# Substitutions in a minibinder against a Nocardioidaceae aspartate kinase

The target was an aspartate kinase from Nocardioidaceae, an enzyme that phosphorylates aspartate. The sequence used may represent just one domain of it.

Target sequence: MTEQPEQTEQTEQTEQTEQTEQTEQTEQTEQTEQTEQTEQTEQGGYSLSRYPETLAVVRLAAGAEIPLWAESSSVFSITATATETSLVCAGRSVPKKARHHKPLTAFCVDGELDLTAVGILAGLLTPLAEAEIPVFTLSTFDTDWILVPTGMADRAEEAWRRSGHTVAPAVPV

Starting binder, 69 residues: GPYPGGLSKEEYFALAKRYVELDRAYERAYRSGALTPEVNAEFDAKYDELPEFIEEQEEAVRRFVKENQ

Predicted structure:
């Protein structure tokens, strides 16, 4: 069927020229619309919610019972491994003698992340690494949480905004 | 005294009451959306003023306050 491929080739050359022009116009339109509507949310532009509660990461022994003082209003996490039990909880409740890091400020990626999406966390963490901001991360079924030292939280927001992301105060539910 | 920190009952109750009231105020501020980072820092400072034994015995402290209201 040489005619179909050759008509496709001649049509494709004419259509490729028109498709190239239409593709360029479509790409420019899509880039413009993406820039206007999704720049802050989809093309490297994720939306994050900043939580006002300061948190701690606490180290407990492997197999430890979770202390009654461990609580949180925003995020509470327990990771039990063979060598340690790690908590994320409100810093206000952690005894000074407990082995912990605080104060930390949490940012949550808004929405529900597609498990098949790639590079989300890398895209959010790279700007922080370039700004020399240490992180503690945790992932949930729906999304990712990024914790930074509270004294660096404003710098983290700035770094993310420079990378095209948006950050807004969390709305309690 | 016989209470943690060598306190009298009255001294311990005053601290316990401060903790419970502080925690209630924090939760109200959080749930109402009034908790900004600046307001949270004010709360954190108030929590830091409390003796560690108050925080370590949260359940016992809450029960004590309830029983002595």
């Amino acid at each position: 069927m040489t005619e179909q491929p050759e008509q496709t080739e001649q049509t494709e050359q004419t259509e490729q020229t028109e498709q190239t022009e239409q593709t360029e116009q479509t790409e420019q339109t899509e880039q413009t619309e993406q820039t206007e509507q999704t720049e802050q949310t989809e093309q490297g532009g994720y939306s994050l919610s900043r939580y006002p509660e300061t948190l701690a990461v606490v180290r407990l022994a492997a197999g430890a019972e979770i202390p009654l003082w461990a609580e949180s209003s925003s995020v509470f996490s327990i990771t039990a491994t063979a060598t340690e039990t790690s908590l994320v909880c409100a810093g206000r409740s952690v005894p000074k003698k407990a082995r912990h890091h605080k104060p930390l400020t949490a940012f949550c990626v808004d929405g529900e992340l597609d498990l098949t999406a790639v590079g989300i966390l890398a895209g959010l963490l790279t700007p922080l690494a370039e700004a020399e901001i240490p992180v503690f991360t945790l992932s949930t079924f729906d999304t990712d949480w990024i914790l930074v030292p509270t004294g660096m939280a404003d710098r983290a927001e700035e770094a993310w905004r420079r990378s095209g992301h948006t950050v807004a105060p969390a709305v309690p539910v | 005294g016989p209470y943690p920190g060598g306190l009298s009952k009255e001294e311990y109750f005053a601290l316990a009451k401060r903790y419970v009231e502080l925690d209630r105020a924090y939760e109200r501020a959080y749930r109402s959306g009034a908790l900004t980072p600046e307001v949270n820092a004010e709360f954190d400072a108030k929590y830091d003023e409390l003796p560690e034994f108050i925080e370590e015995q949260e359940e016992a402290v809450r029960r004590f306050v309830k029983e002595n209201q």

The site consisted mostly of target loops, including P52 to T54, L68 to S74 and P95 to K97, together with a helical turn carrying R92 and S93. It mixed proline rings and small hydroxyl side chains with both kinds of charge, acidic at E71 and basic at R92, K96 and K97.

All structures and binding outcomes here were computed, not measured in experiments. In each round, a script made one or more substitutions in the baseline, meaning the best binder so far, and the variant was compared with it.

## Round 1: Y30->K

Variant Y30->K had lower predicted affinity for the target than the baseline. Binder Y30, in helix 1, had rested against target P52, S73 and S74 and hydrogen-bonded to the S73 backbone. With lysine there, the binder could not be placed reliably. A flexible, charged chain was probably a poor replacement for a flat ring that offered both a packing surface and a hydroxyl.

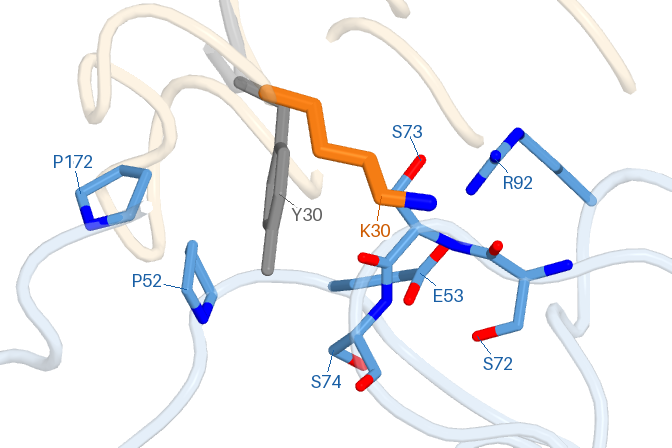
Y30->K laid onto the baseline pose near target P52, S73 and S74, with the old side chain gray, the new one orange and target residues blue. Only one of the repeated predictions is pictured each time, with dashes for its possible hydrogen bonds; the text follows the consensus of the predictions, so the two can differ.

## Round 2: T36->L

For binding to the target, T36->L was predicted to be detrimental. Binder T36 sat in a loop and only grazed target P52, and the leucine variant had no dependable bound structure. So slight a contact did not explain the loss. One possibility is that threonine, which often caps the start of a helix, supported the binder's own shape ahead of helix 2.

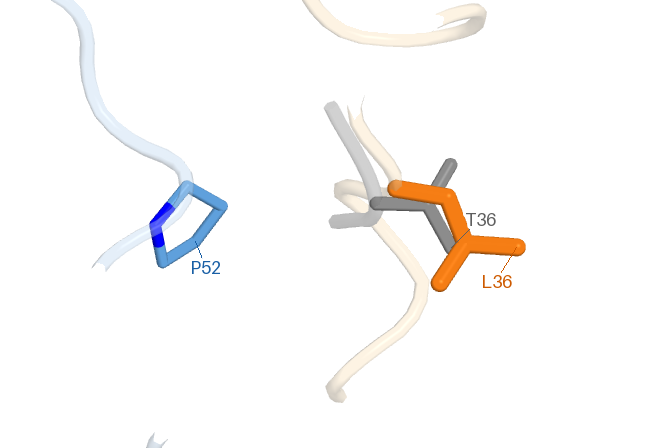
T36->L beside target P52.

## Round 3: G33->F/E59->W

The modelled interface after G33->F/E59->W was plausibly less stable. Binder G33, in a loop, had brushed target P172, while E59 in helix 4 had leaned on target L68. Neither new ring could be located with confidence. Losing glycine may have strained the loop, or tryptophan may have been too bulky, but the two effects could not be separated.

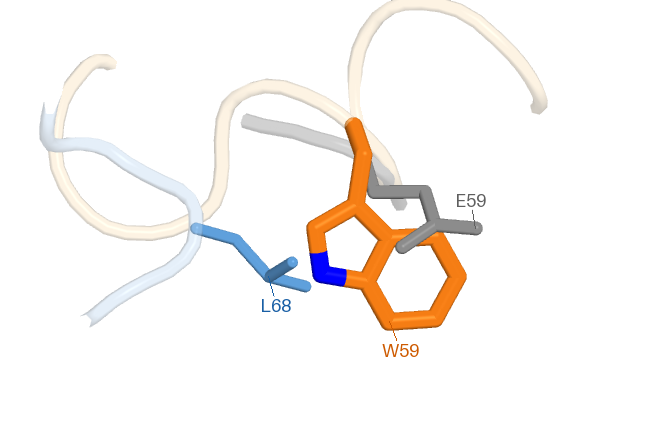
E59->W overlaid on the baseline pose next to target L68.

## Round 4: D23->R/R31->F

With D23->R/R31->F, the target was expected to be held more weakly. Both positions lay in binder helix 1, with D23 near the like-charged target E71 and R31 just reaching target P172 and V173. Arginine at 23 could in principle have turned repulsion into attraction, but no trustworthy complex emerged. Either substitution could have been responsible.

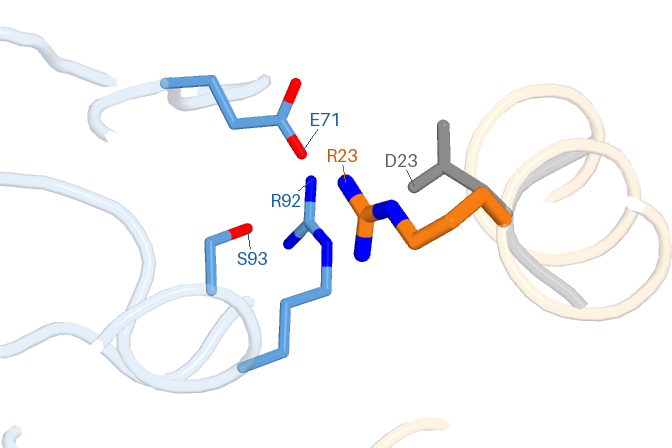
D23->R superimposed on the baseline pose, with target E71, R92 and S93.

## Round 5: N40->D/Y47->R

N40->D/Y47->R was predicted to make the design bind the target worse. In binder helix 2, N40 had hydrogen-bonded to target T54, and Y47 had lain against target R92. The variant's placement was uncertain. Aspartate lacks the hydrogen-bond donor of asparagine, and arginine would bring a positive charge to R92 where an aromatic face had been. Either change might have hurt.

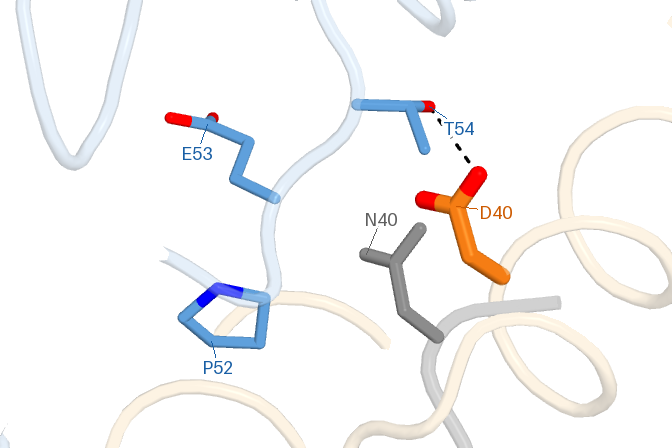
N40->D with target P52, E53 and T54.

## Round 6: D23->Y

Computed affinity for variant D23->Y fell below that of the baseline. The substitution removed the binder's negative charge near target E71, yet left the binding geometry unresolved, so the contacts gave no explanation. Since tyrosine and the earlier arginine are both much larger than aspartate, size may have mattered more here than relief of the repulsion.

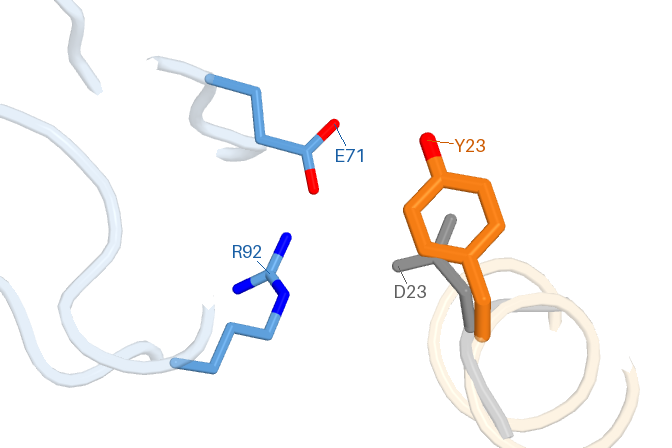
D23->Y laid onto the baseline pose near target E71 and R92.

## Round 7: E55->I

E55->I was detrimental to predicted binding. Binder E55, in helix 3, had made only glancing contact with target W69, R92, S93 and V94, and the isoleucine variant could not be positioned reliably. Isoleucine branches close to the backbone and has less reach, which may have suited this helical position poorly.

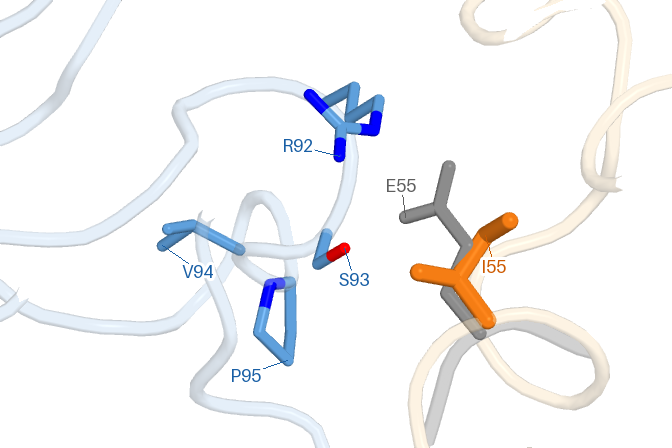
E55->I overlaid on the baseline pose, with target R92, S93, V94 and P95.

## Round 8: N40->H

After N40->H, the computed interface was plausibly less stable. This time binder N40 was changed alone, and no well-defined arrangement replaced its hydrogen bond to target T54. Histidine can also form hydrogen bonds, so the result suggested that the size and geometry of the small amide mattered.

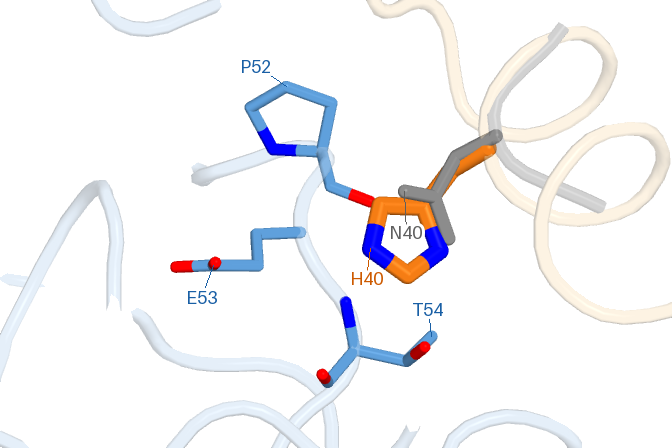
N40->H superimposed on the baseline pose beside target P52, E53 and T54.

## Round 9: Y30->N

Had Y30->N been adopted, the predicted hold on the target would have been weaker. Asparagine kept a polar group at binder position 30 but lacked the ring that had covered target P52, S73 and S74, and the complex became uncertain. Together with the lysine result, this pointed to a need for tyrosine's reach and broad surface.

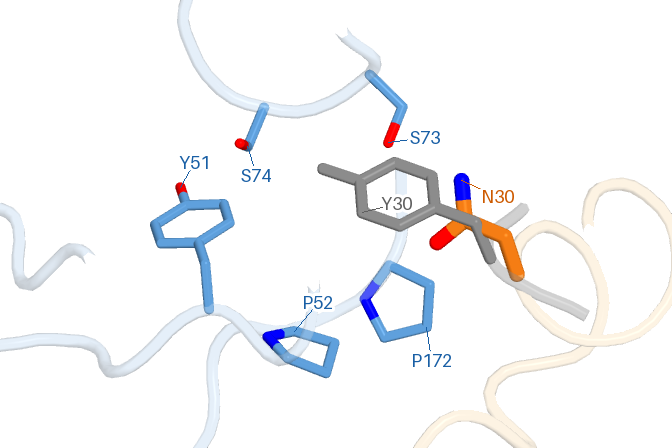
Y30->N among target Y51, P52, S73 and S74.

## Round 10: T36->Y/N40->F

In the prediction, T36->Y/N40->F made the design bind worse. Large rings replaced binder T36, at the edge of target P52, and binder N40, the partner of target T54. No convincing bound structure resulted. Phenylalanine could not have kept the hydrogen bond, but both positions had already been sensitive to single changes, so neither could take all the blame. The starting design remained the baseline.

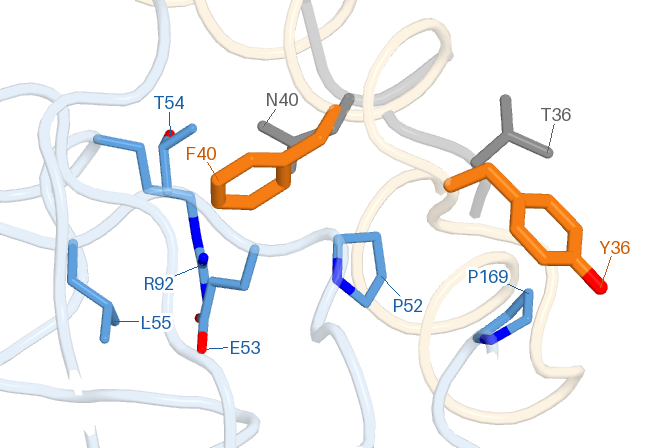
T36->Y/N40->F laid onto the baseline pose near target P52, E53 and T54.

## Round 11: E27->K

Variant E27->K had higher predicted affinity than the baseline and replaced it. In binder helix 1, E27 had hydrogen-bonded to target S73, whereas K27 formed a salt bridge with target E71. Elsewhere, binder E59 lost its packing against target L68. With binder D23 and E58 already near E71, the gain may have come from removing an acid from this negative region, from the new ion pair, or from both.

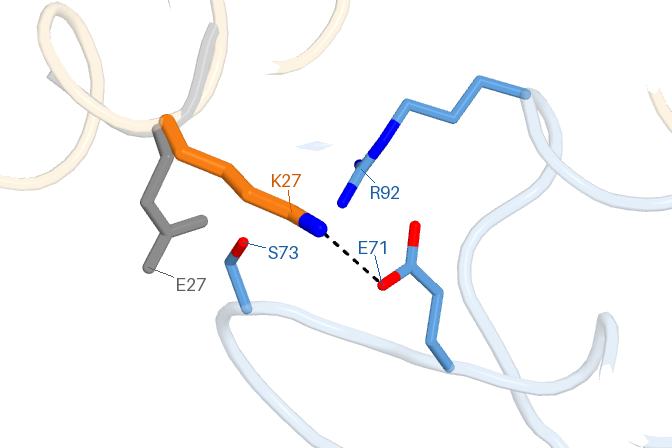
E27->K with target E71, S73 and R92.

## Round 12: D44->H

For predicted binding, D44->H was strongly detrimental, and it was not kept. Binder D44, one turn beyond N40 in helix 2, had also hydrogen-bonded to target T54. The histidine variant had no credible placement. The size of the loss suggested that a mostly neutral ring could not stand in for a carboxylate here.

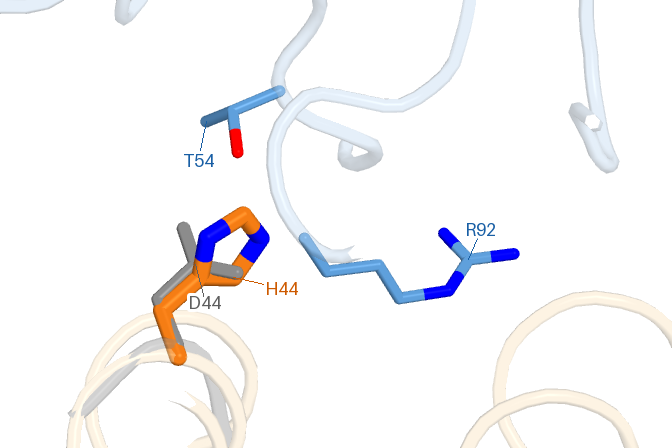
D44->H overlaid on the baseline pose, with target T54 and R92.

## Round 13: E52->D

The modelled interface after E52->D was plausibly more stable, and the substitution joined K27 in the baseline. Binder E52, in helix 3, had packed against target P95 and K96 and hydrogen-bonded to the K97 backbone. D52 kept these contacts and added a hydrogen bond to the K96 backbone and a salt bridge with its side chain.

The shorter acid may have drawn this target loop closer. Consistent with that, binder L50 gained a backbone hydrogen bond to target K96, binder D48 paired with target K102, and binder E55 settled against target S93. Binder Y30 lost its packing with target S74.

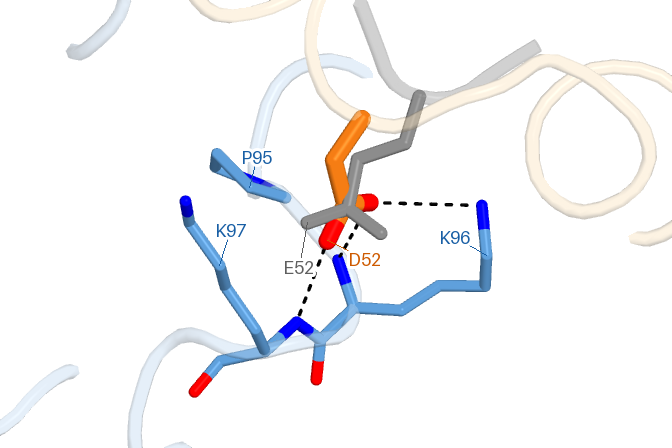
E52->D against target P95, K96 and K97.

## Round 14: E55->M

With E55->M, the target was expected to be held more tightly, and the substitution was carried forward. Binder residue 55 lay against target S93 both before and after, so no new contact explained the gain. Methionine is unbranched near the backbone, like glutamate, but carries no charge and is probably easier to bury. Shape could explain why it fared better than isoleucine, although that was tried on an earlier baseline.

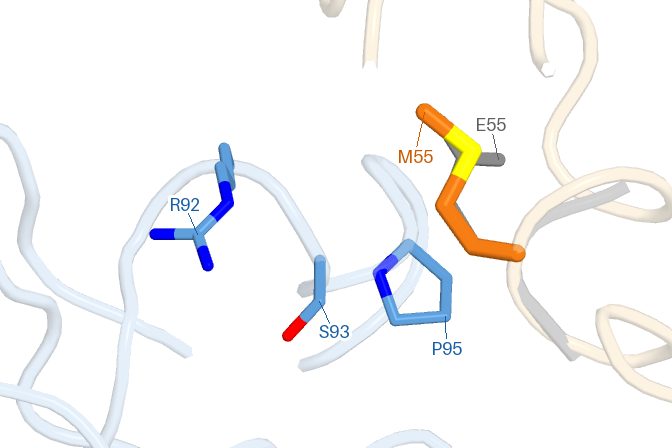
E55->M beside target R92, S93 and P95.

## Round 15: K27->T

K27->T left the design's predicted binding about the same, and the baseline retained lysine. In this baseline, binder K27 only skimmed target E71 and R92, and T27 made no persistent contact with the target. This suggested that the benefit in round 11 owed more to losing glutamate than to forming a salt bridge.

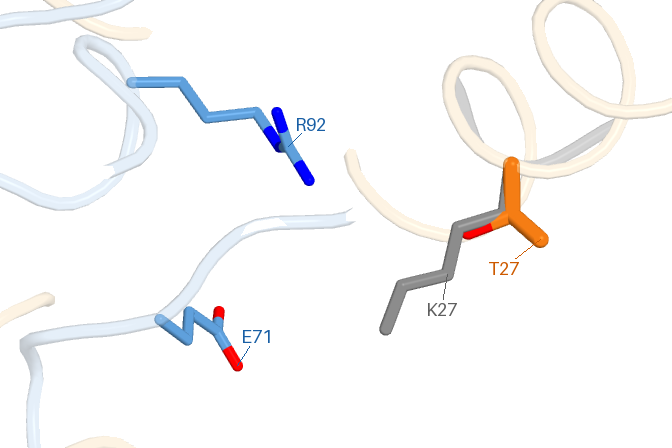
K27->T near target E71 and R92.

## Round 16: D44->E/E58->P

Variant D44->E/E58->P had far higher predicted affinity than the baseline, and both substitutions were kept. Binder E44 preserved the hydrogen bond to target T54 and, being longer, also packed against target R92 and hydrogen-bonded to its backbone. In binder helix 4, P58 replaced an acid near target E71 with a nonpolar ring resting on target W69.

Binder Y30 regained target S74, and binder N40 picked up packing with target P52 and a hydrogen bond to T54. The hydrogen bond from binder Y26 to target R92 was lost, as was the salt bridge from binder D52 to target K96. Both substitutions made chemical sense, but neither was tried alone, so the gain belonged to the pair.

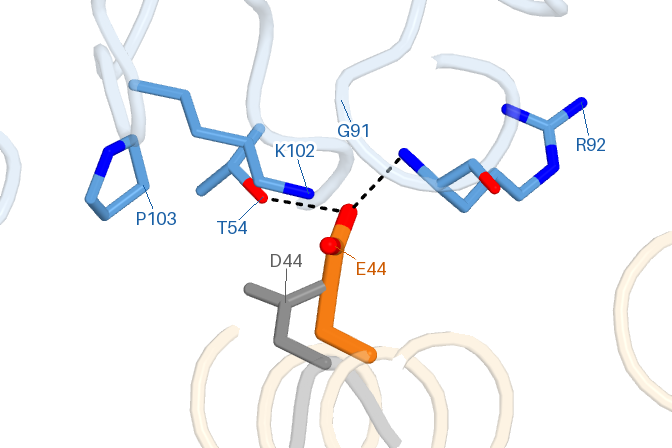
D44->E with target T54, G91, R92 and K102.

## The resulting design

The best design carried E27->K/D44->E/E52->D/E55->M/E58->P. Its predicted binding was far better than that of the start, and its interface was modelled with confidence.

Final binder sequence: GPYPGGLSKEEYFALAKRYVELDRAYKRAYRSGALTPEVNAEFEAKYDELPDFIMEQPEAVRRFVKENQ

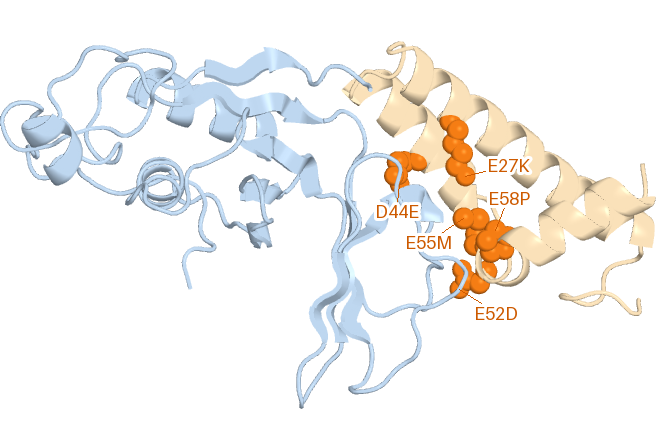
The whole final complex, with the target pale blue, the binder pale orange and side chains that differ from the start as orange spheres.

## What the predictions favored

Around target P52, T54 and S73, the predictions favored a tyrosine at binder position 30, a small amide at 40 and a carboxylate at 44, where glutamate also reached target R92. The binder's aromatic Y26 and Y47 lay against that arginine, though neither was varied alone. Along target S93 to K97, the preference was for a short acid at binder 52 to engage the loop backbone and a flexible, nonpolar methionine at 55. Binder D48 and E56 supplied acidic partners for target K102 and K97.

Near target E71 and W69, the predictions favored lysine or threonine at binder 27 and, in combination with E44, proline at 58. They disfavored glutamate at binder 27, loss of the ring at 30, histidine at 40 or 44, isoleucine at 55, and the bulkier residues tried at 23 and 36.